Student: The binder covers a helix and neighbouring strands and loops on a PIN domain-containing protein. The target sequence is: MSERVETVVLDSEALSAWIAQDRKLLAMLQVFHDMGADLVTGANTIVEVSHSRTNMPRLNWVLSRVKVEPVTEQAAKAAAELLKGAGLHGHKYAIDATVAEVALRQPKPVALLTSDNDDMTKLCGNQVRIIPL

The starting minibinder is: QEDLESMTMEELVAKLEREFRRIRRKYKRAKAGSAEARRAEGLLILMEILFDEYEAGNGVREAYISAFEILQ

Predicted starting complex, target first:
């Protein structure tokens, strides 16, 4: 079971912490980088993390170091199926579901950094190692 | 500052195991669902990943050194 983490998926809270230079998040990302993992996020996290005070140059720099997966029609339909299976309403959980869909199709093993660990557990099941922030 | 750069991999693992036990005690004392409990849980999970990789023969020395940054 013990395989080196191949992919680390970041939700919007992880990206926000990275933009803000949160020391513990940066150190955690360094550990995964040293293990050789790739960093991935879903495109809708850009929408969720952005607000009037967002440091856009910093966000763009962060995104240049991450593979940003598009939300295609196929991806959106798959995310909707995750919501149905978890009994979650898409109006509130749409962006979380698109991140979960991204995590579920990445090269395994996958770690997902999130502060929404309960919701992400419902969406991903035990296929993804969820690391609470 | 300890000289992490001069430690053997075995020494780094032993040191991280001591930190794991300390953080686990913090986790057991924290209120369920609190930010403190969530931070401790995240650290414990990360350390478990590192221990599992070491036991599988895939341990990466630099990842262990970097992990100590989180503990400061």
């Amino acid at each position: 079971m013990s395989e080196r983490v191949e992919t680390v998926v970041l939700d919007s809270e992880a990206l926000s912490a990275w933009i803000a230079q949160d020391r513990k998040l940066l150190a955690m990302l360094q550990v995964f980088h040293d293990m050789g993992a790739d960093l991935v996020t879903g495109a809708n996290t850009i929408v969720e993390v952005s607000h009037s005070r967002t440091n856009m140059p910093r966000l763009n720099w962060v995104l240049s170091r991450v593979k940003v997966e598009p939300v295609t029609e196929q991806a959106a339909k798959a995310a909707a199926e995750l919501l149905k299976g978890a009994g979650l309403h898409g109006h509130k959980y749409a962006i979380d579901a698109t991140v979960a869909e991204v995590a579920l199709r990445q090269p395994k093993p996958v770690a997902l950094l999130t502060s929404d660990n309960d919701d992400m557990t419902k969406l991903c099941g035990n296929q993804v190692r969820i690391i609470p922030l | 500052q300890e000289d992490l750069e001069s430690m053997t991999m075995e020494e780094l693992v032993a040191k991280l195991e001591r930190e794991f036990r300390r953080i686990r005690r913090k986790y057991k004392r924290a209120k369920a669902g609190s930010a403190e409990a969530r931070r401790a849980e995240g650290l414990l999970i990360l350390m478990e990943i590192l221990f599992d990789e070491y036991e599988a023969g895939n341990g990466v020395r630099e990842a262990y050194i970097s992990a100590f940054e989180i503990l400061q």

What is that surface like?

Tutor: The target's Ala27, Met28, Val31, Phe32 and Met35 form a hydrophobic helix face beside Val5, Ile131 and Pro132, bordered by charged Arg4, Lys24, Asp34 and Arg129. Every structure and binding outcome here is computed, not measured. Each variant carries substitutions in the best binder so far, the template.

Student: Are glutamine in place of Glu41, arginine in place of Glu62, leucine in place of Ala63 and arginine in place of Glu69 likely to harm predicted binding?

Tutor: Yes, likely harmful. Arg62 gains a salt bridge to the target's Asp34, and Leu63 packs against its helix, but the binder's Leu46 and Leu50 lose the target's Val31. Added bulk may prop the helices apart.

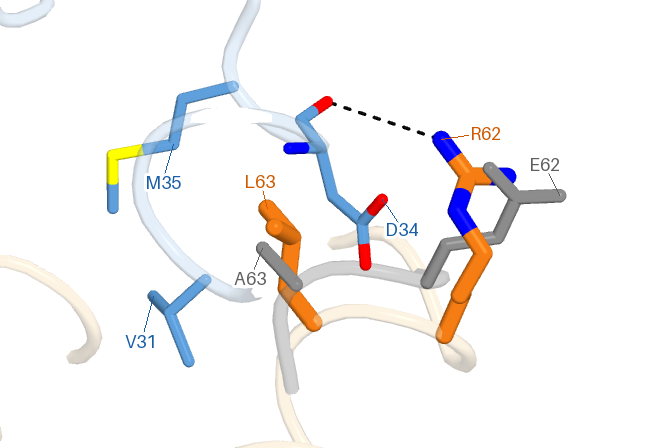
Leucine in place of Ala63 and arginine in place of Glu62 near Val31, Asp34 and Met35, with old side chains gray, new ones orange and target residues blue. These views use one predicted model apiece and draw its polar contacts as dashes; the text follows the consensus of the predictions, so the two can differ.

Student: With methionine in place of Ile45, glutamate in place of Leu50 and threonine in place of Val60, is the binder expected to be stronger or weaker?

Tutor: Far weaker, by prediction, with no reliable pose. Leu50 normally covers the target's Val31 and Met35, so a charge there is a plausible culprit, though the substitutions are not separated.

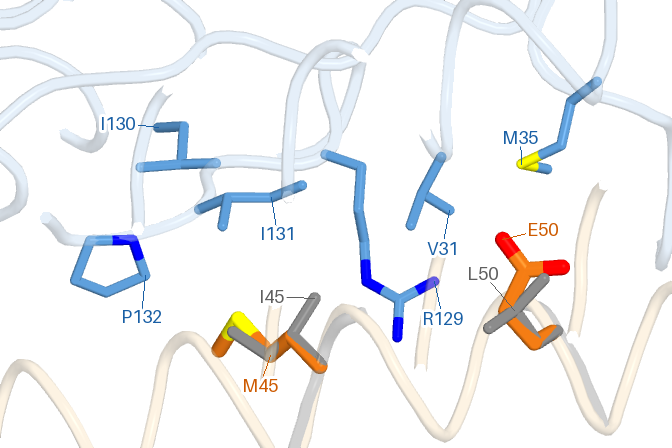
Methionine in place of Ile45 and glutamate in place of Leu50, overlaid on the template's pose near the target's Val31, Met35 and Ile131.

Student: Describe binding with asparagine in place of Arg39, phenylalanine in place of Leu50, alanine in place of Glu53 and alanine in place of Ile70.

Tutor: It is predicted to be much weaker, and the placement is uncertain. Phenylalanine may fit Leu50's space poorly, while alanine offers less than Ile70 to the target's Ala27 and Met28.

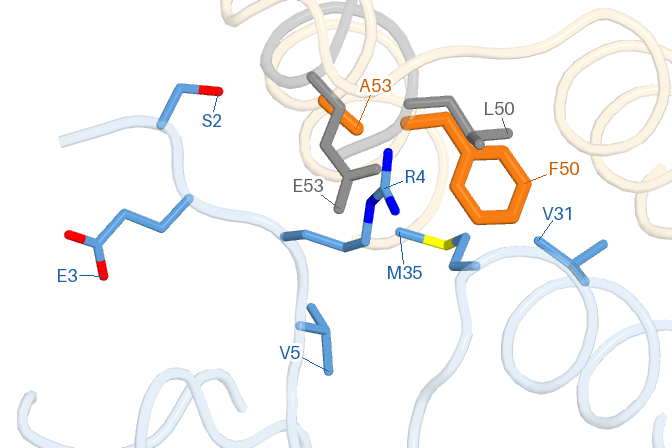
Alanine in place of Glu53 and phenylalanine in place of Leu50, superimposed on the template's pose near the target's Arg4, Val31 and Met35.

Student: Is modelled binding diminished with tyrosine in place of Ala63?

Tutor: Yes, greatly diminished in the prediction, which finds no convincing pose. Ala63 only grazes the target's Val31, Asp34 and Met35, but the gap apparently cannot hold a ring.

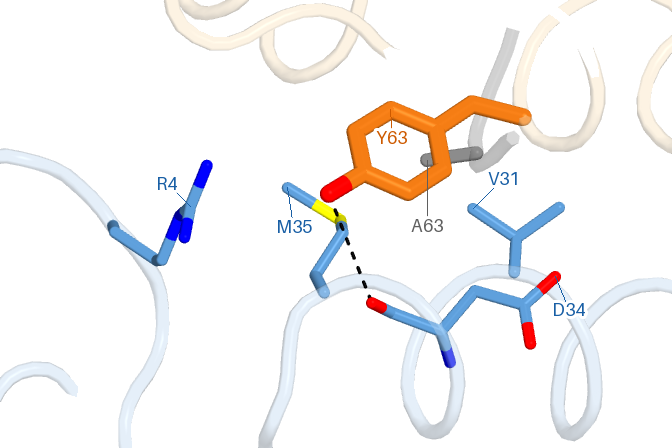
Tyrosine in place of Ala63, with the target's Arg4, Val31, Asp34 and Met35.

Student: With methionine in place of Leu50, lysine in place of Glu62 and glutamate in place of Ser66, is it predicted to bind less well?

Tutor: Yes, the model says less well. Ser66 hydrogen-bonds to the target's Asp34, whereas Glu66 puts a like charge beside it. Lys62 hardly reaches that aspartate, and Met50 loses the target's Met35.

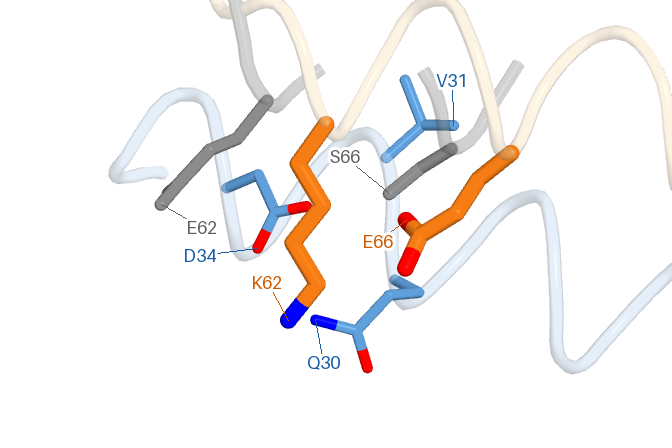
Glutamate in place of Ser66 and lysine in place of Glu62, near the target's Gln30, Val31 and Asp34.

Student: Are tyrosine in place of Arg39, glutamine in place of Glu41 and alanine in place of Glu53 predicted to be harmful?

Tutor: No, likely very beneficial, and this becomes the template. Tyr39 packs against the target's Lys24, probably relieving the repulsion from arginine. Gln41 still meets the target's Pro132. Ala53 gives up a salt bridge to the target's Arg4 but keeps touching it, while the binder's Asp52 pairs with the target's Arg129. Gln41 and Ala53 each appear in a poorer variant, so the combination may matter.

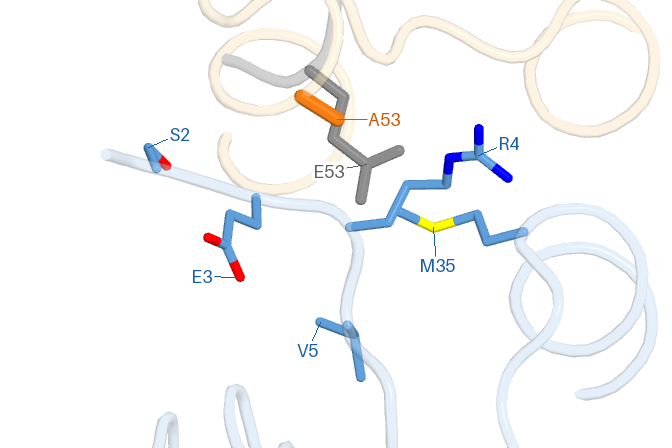
Alanine in place of Glu53, near the target's Arg4, Val5 and Met35.

Student: Is computed binding stronger or weaker with methionine in place of Ala56, tyrosine in place of Asn58, lysine in place of Ala63 and glutamate in place of Gln72?

Tutor: Much weaker, as modelled, without a dependable pose. Ala63 now rests against the target's Asp34. Lysine could complement that charge but may be too long, and the other substitutions could contribute.

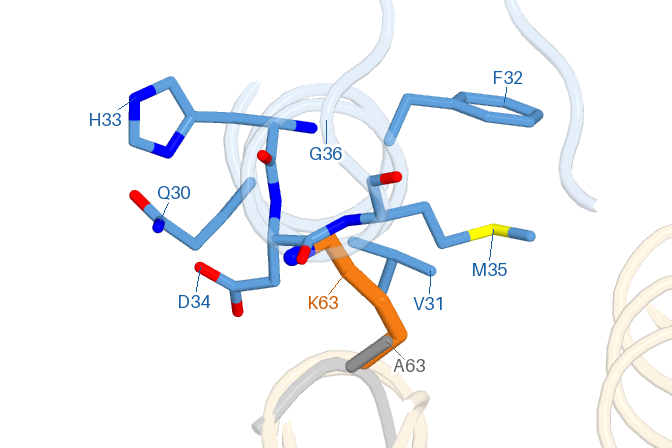
Lysine in place of Ala63, overlaid on the template's pose near the target's Val31, Asp34 and Met35.

Student: How does the variant with methionine in place of Ile70 compare?

Tutor: It is predicted to bind more tightly and becomes the template. Both side chains contact the target's Ala27 and Met28, and some contacts elsewhere disappear, so the gain has no clear explanation. Flexible, unbranched methionine may settle there more easily.

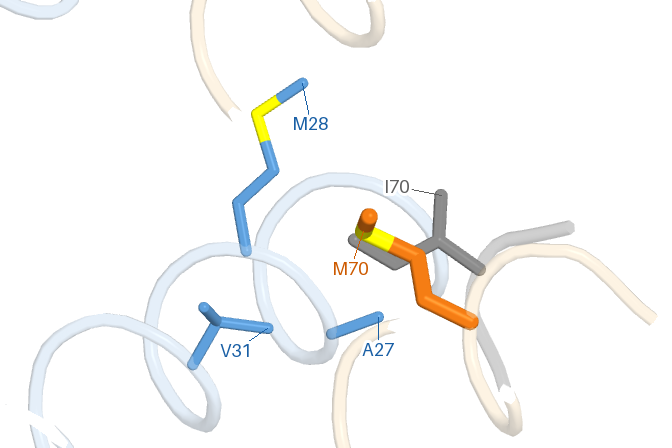
Methionine in place of Ile70, beside the target's Ala27, Met28 and Val31.

Student: Is expected binding diminished with tyrosine in place of Phe20, proline in place of Ala32, alanine in place of Gly42 and serine in place of Val60?

Tutor: No, predicted binding is enhanced, and all four carry forward. Ala42 packs against the target's Pro132, which glycine only brushes, and alanine generally steadies helices. Ser60 adds a hydrogen bond to the backbone of the target's Asp34. Tyr20 and Pro32 make no lasting target contact. The credit remains shared.

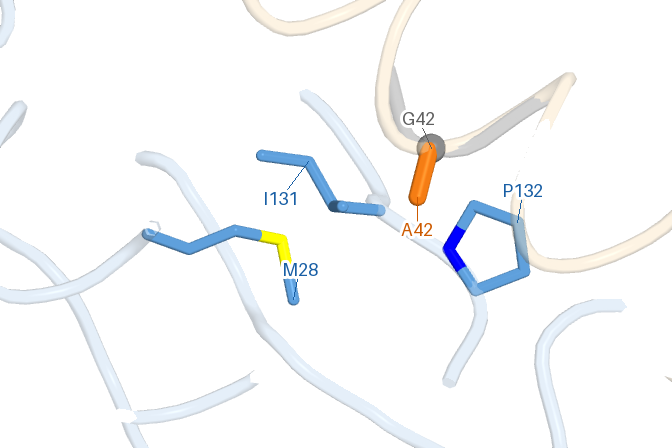
Alanine in place of Gly42, near the target's Met28, Ile131 and Pro132.

Student: Would it be expected to bind less well with glutamate in place of Gln41, methionine in place of Ile49, aspartate in place of Glu62 and methionine in place of Ala67?

Tutor: No, about as well in the model, so the template stays. Met49 reaches the target's Ala111 and Ile131 but leaves its Met35, and Met67 packs against its Val31. The binder's Asp52 loses its salt bridge, so gains and losses may cancel.

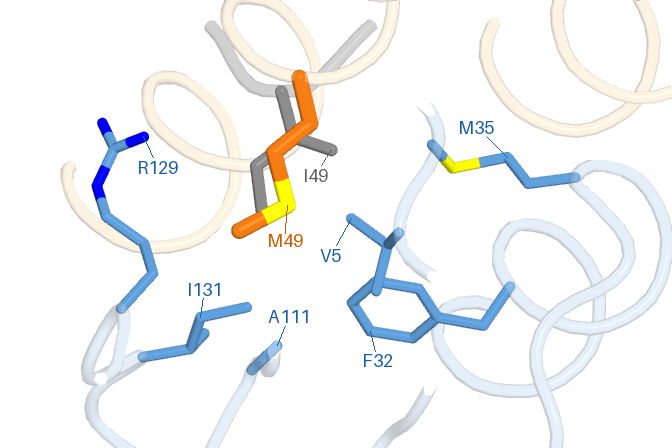
Methionine in place of Ile49, among the target's Val5, Phe32, Met35, Ala111, Arg129 and Ile131.

Student: Is alanine in place of Gly59 expected to be harmful?

Tutor: No, likely neutral, and it is not kept. This loop position goes from no steady contact to skimming the target's Arg4. New hydrogen bonds elsewhere bring no evident benefit.

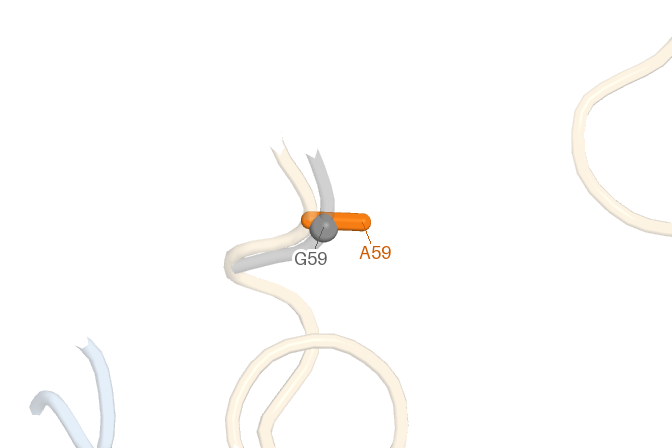
Alanine in place of Gly59, with no target residue close enough to draw.

Student: Is modelled binding stronger or weaker with glutamine in place of Leu46, proline in place of Leu50 and proline in place of Ala63?

Tutor: Far weaker, by prediction, with no trustworthy pose. Leu46 covers the target's Met28, Val31 and Phe32, a poor setting for a polar amide, and the prolines probably disrupt both contacting helices.

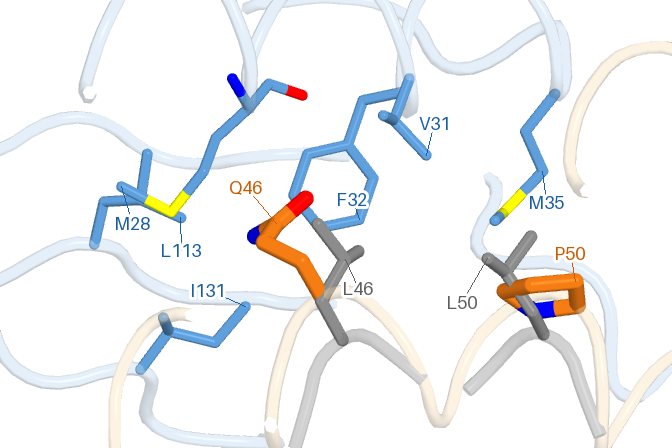
Glutamine in place of Leu46 and proline in place of Leu50, superimposed on the template's pose near the target's Met28, Val31, Phe32 and Met35.

Student: Describe binding with histidine in place of Ala67.

Tutor: It is predicted to be much weaker. Histidine, like alanine, barely meets the target's Val31, but the binder's Leu46 and Leu50 each lose hydrophobic packing. Methionine is tolerated here alongside other substitutions, so the ring's rigidity or polarity may matter more than size.

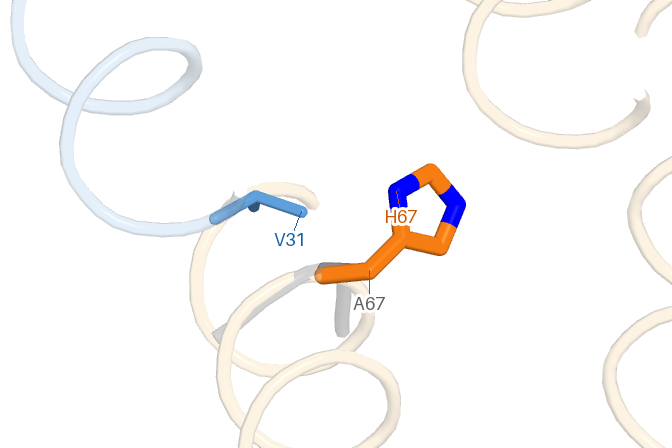
Histidine in place of Ala67, beside the target's Val31.

Student: Is predicted binding diminished with glutamate in place of Ala63?

Tutor: Yes, diminished in the model. Glu63 keeps alanine's contacts with the target's Asp34 and Met35 and adds a salt bridge to its Arg4, but the binder's Ser60 loses its hydrogen bond. Crowding may outweigh the charge pairing.

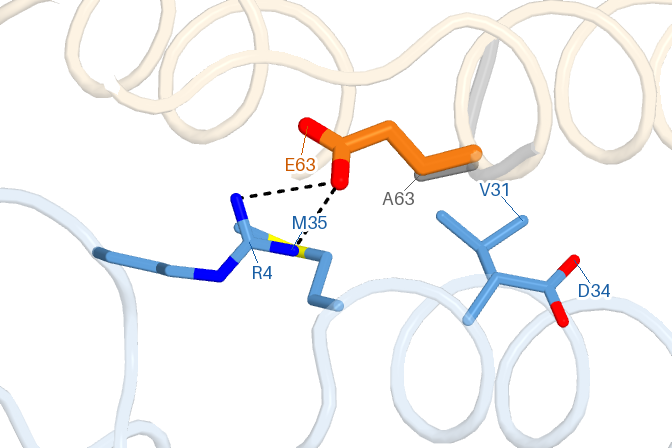
Glutamate in place of Ala63, near the target's Arg4, Val31, Asp34 and Met35.

Student: Is it predicted to bind less well with isoleucine in place of Ala56?

Tutor: Yes, it is expected to bind less well. Isoleucine keeps contact with the target's Glu3 and adds Ser2, which does not explain the drop. A branched, oily side chain may suit this polar edge poorly.

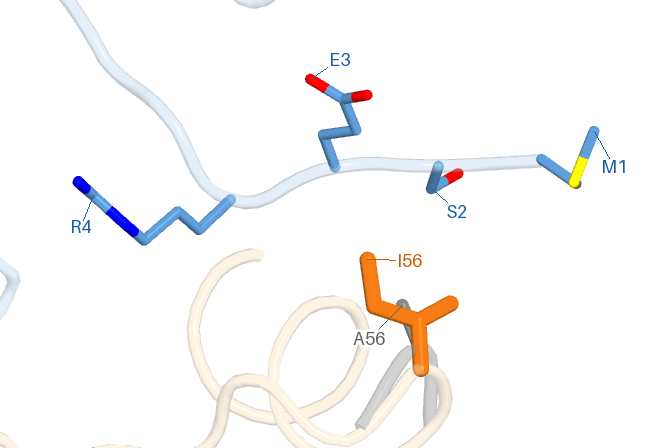
Isoleucine in place of Ala56, near the target's Met1, Ser2, Glu3 and Arg4.

Student: Are glutamate in place of Leu46, valine in place of Ala53, serine in place of Glu62 and glycine in place of Ala63 predicted to be harmful?

Tutor: Yes, likely very harmful, and no clear pose emerges. Glu46 would bury a charge against the target's hydrophobic helix face, and glycine may loosen the binder's third helix.

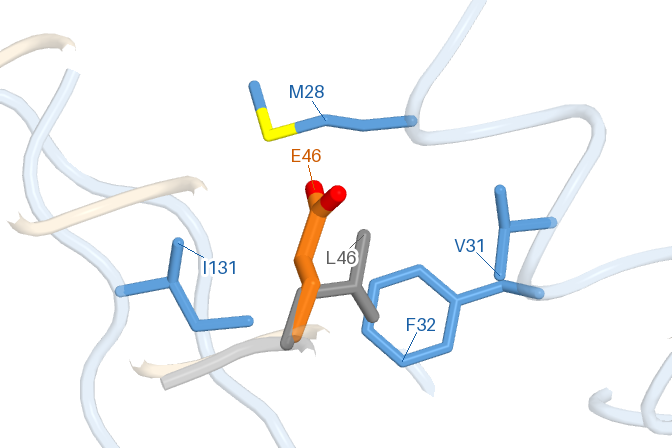
Glutamate in place of Leu46, overlaid on the template's pose near the target's Met28, Val31, Phe32 and Ile131.

Student: Is it expected to be stronger or weaker with tryptophan in place of Leu46, glycine in place of Asp52, tyrosine in place of Ala56 and tyrosine in place of Ser66?

Tutor: Far weaker, as computed, and the binder shifts. Trp46 keeps leucine's partners and adds the target's Ile131, but Gly52 cannot pair with its Arg129, and Tyr66 abandons its Asp34 for Arg23, Lys24 and Ala27. The large rings may force the displacement.

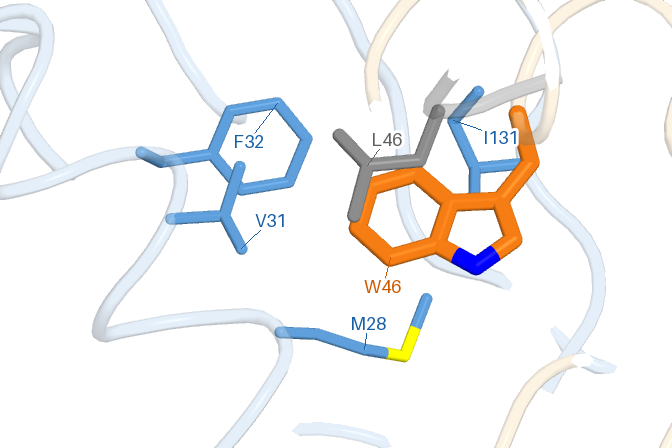
Tryptophan in place of Leu46, among the target's Met28, Val31, Phe32 and Ile131.

Student: Which design comes out best overall?

Tutor: The one carrying Tyr20, Pro32, Tyr39, Gln41, Ala42, Ala53, Ser60 and Met70. It has a confidently modelled interface and is predicted to bind far better than the start: QEDLESMTMEELVAKLEREYRRIRRKYKRAKPGSAEARYAQALLILMEILFDAYEAGNGSREAYISAFEMLQ

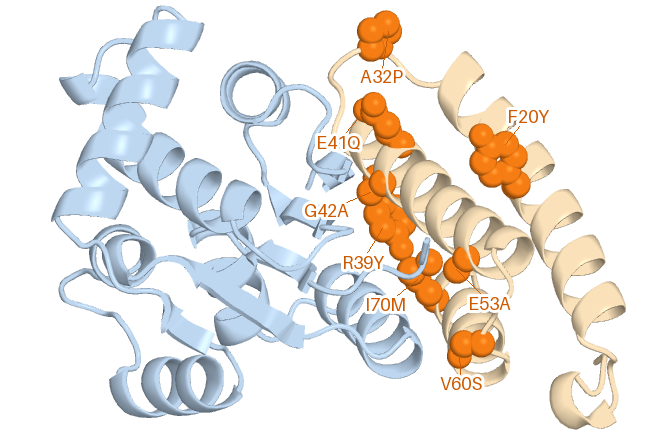
The final complex, with the target pale blue, the binder pale orange and side chains that differ from the start as orange spheres.

Student: What does this target want from a binder?

Tutor: The predictions favor a core of medium-sized hydrophobic side chains: the binder's Leu46 and Leu50 over the target's Val31 and its neighbours, Ile45 and Ile49 against its strands, and Met70 on its Ala27 and Met28. They favor alanine at binder positions 56 and 63 and, within combinations, at 42 and 53.

At the rim, they favor Tyr39 beside the target's Lys24, Asp52 paired with its Arg129, and Ser60 and Ser66 hydrogen-bonding to its Asp34, though none is tested alone. They disfavor polar or charged residues in the core, prolines within the contacting helices, larger side chains at 63 and histidine at 67. An extra salt bridge does not appear to pay if it disturbs the surrounding fit.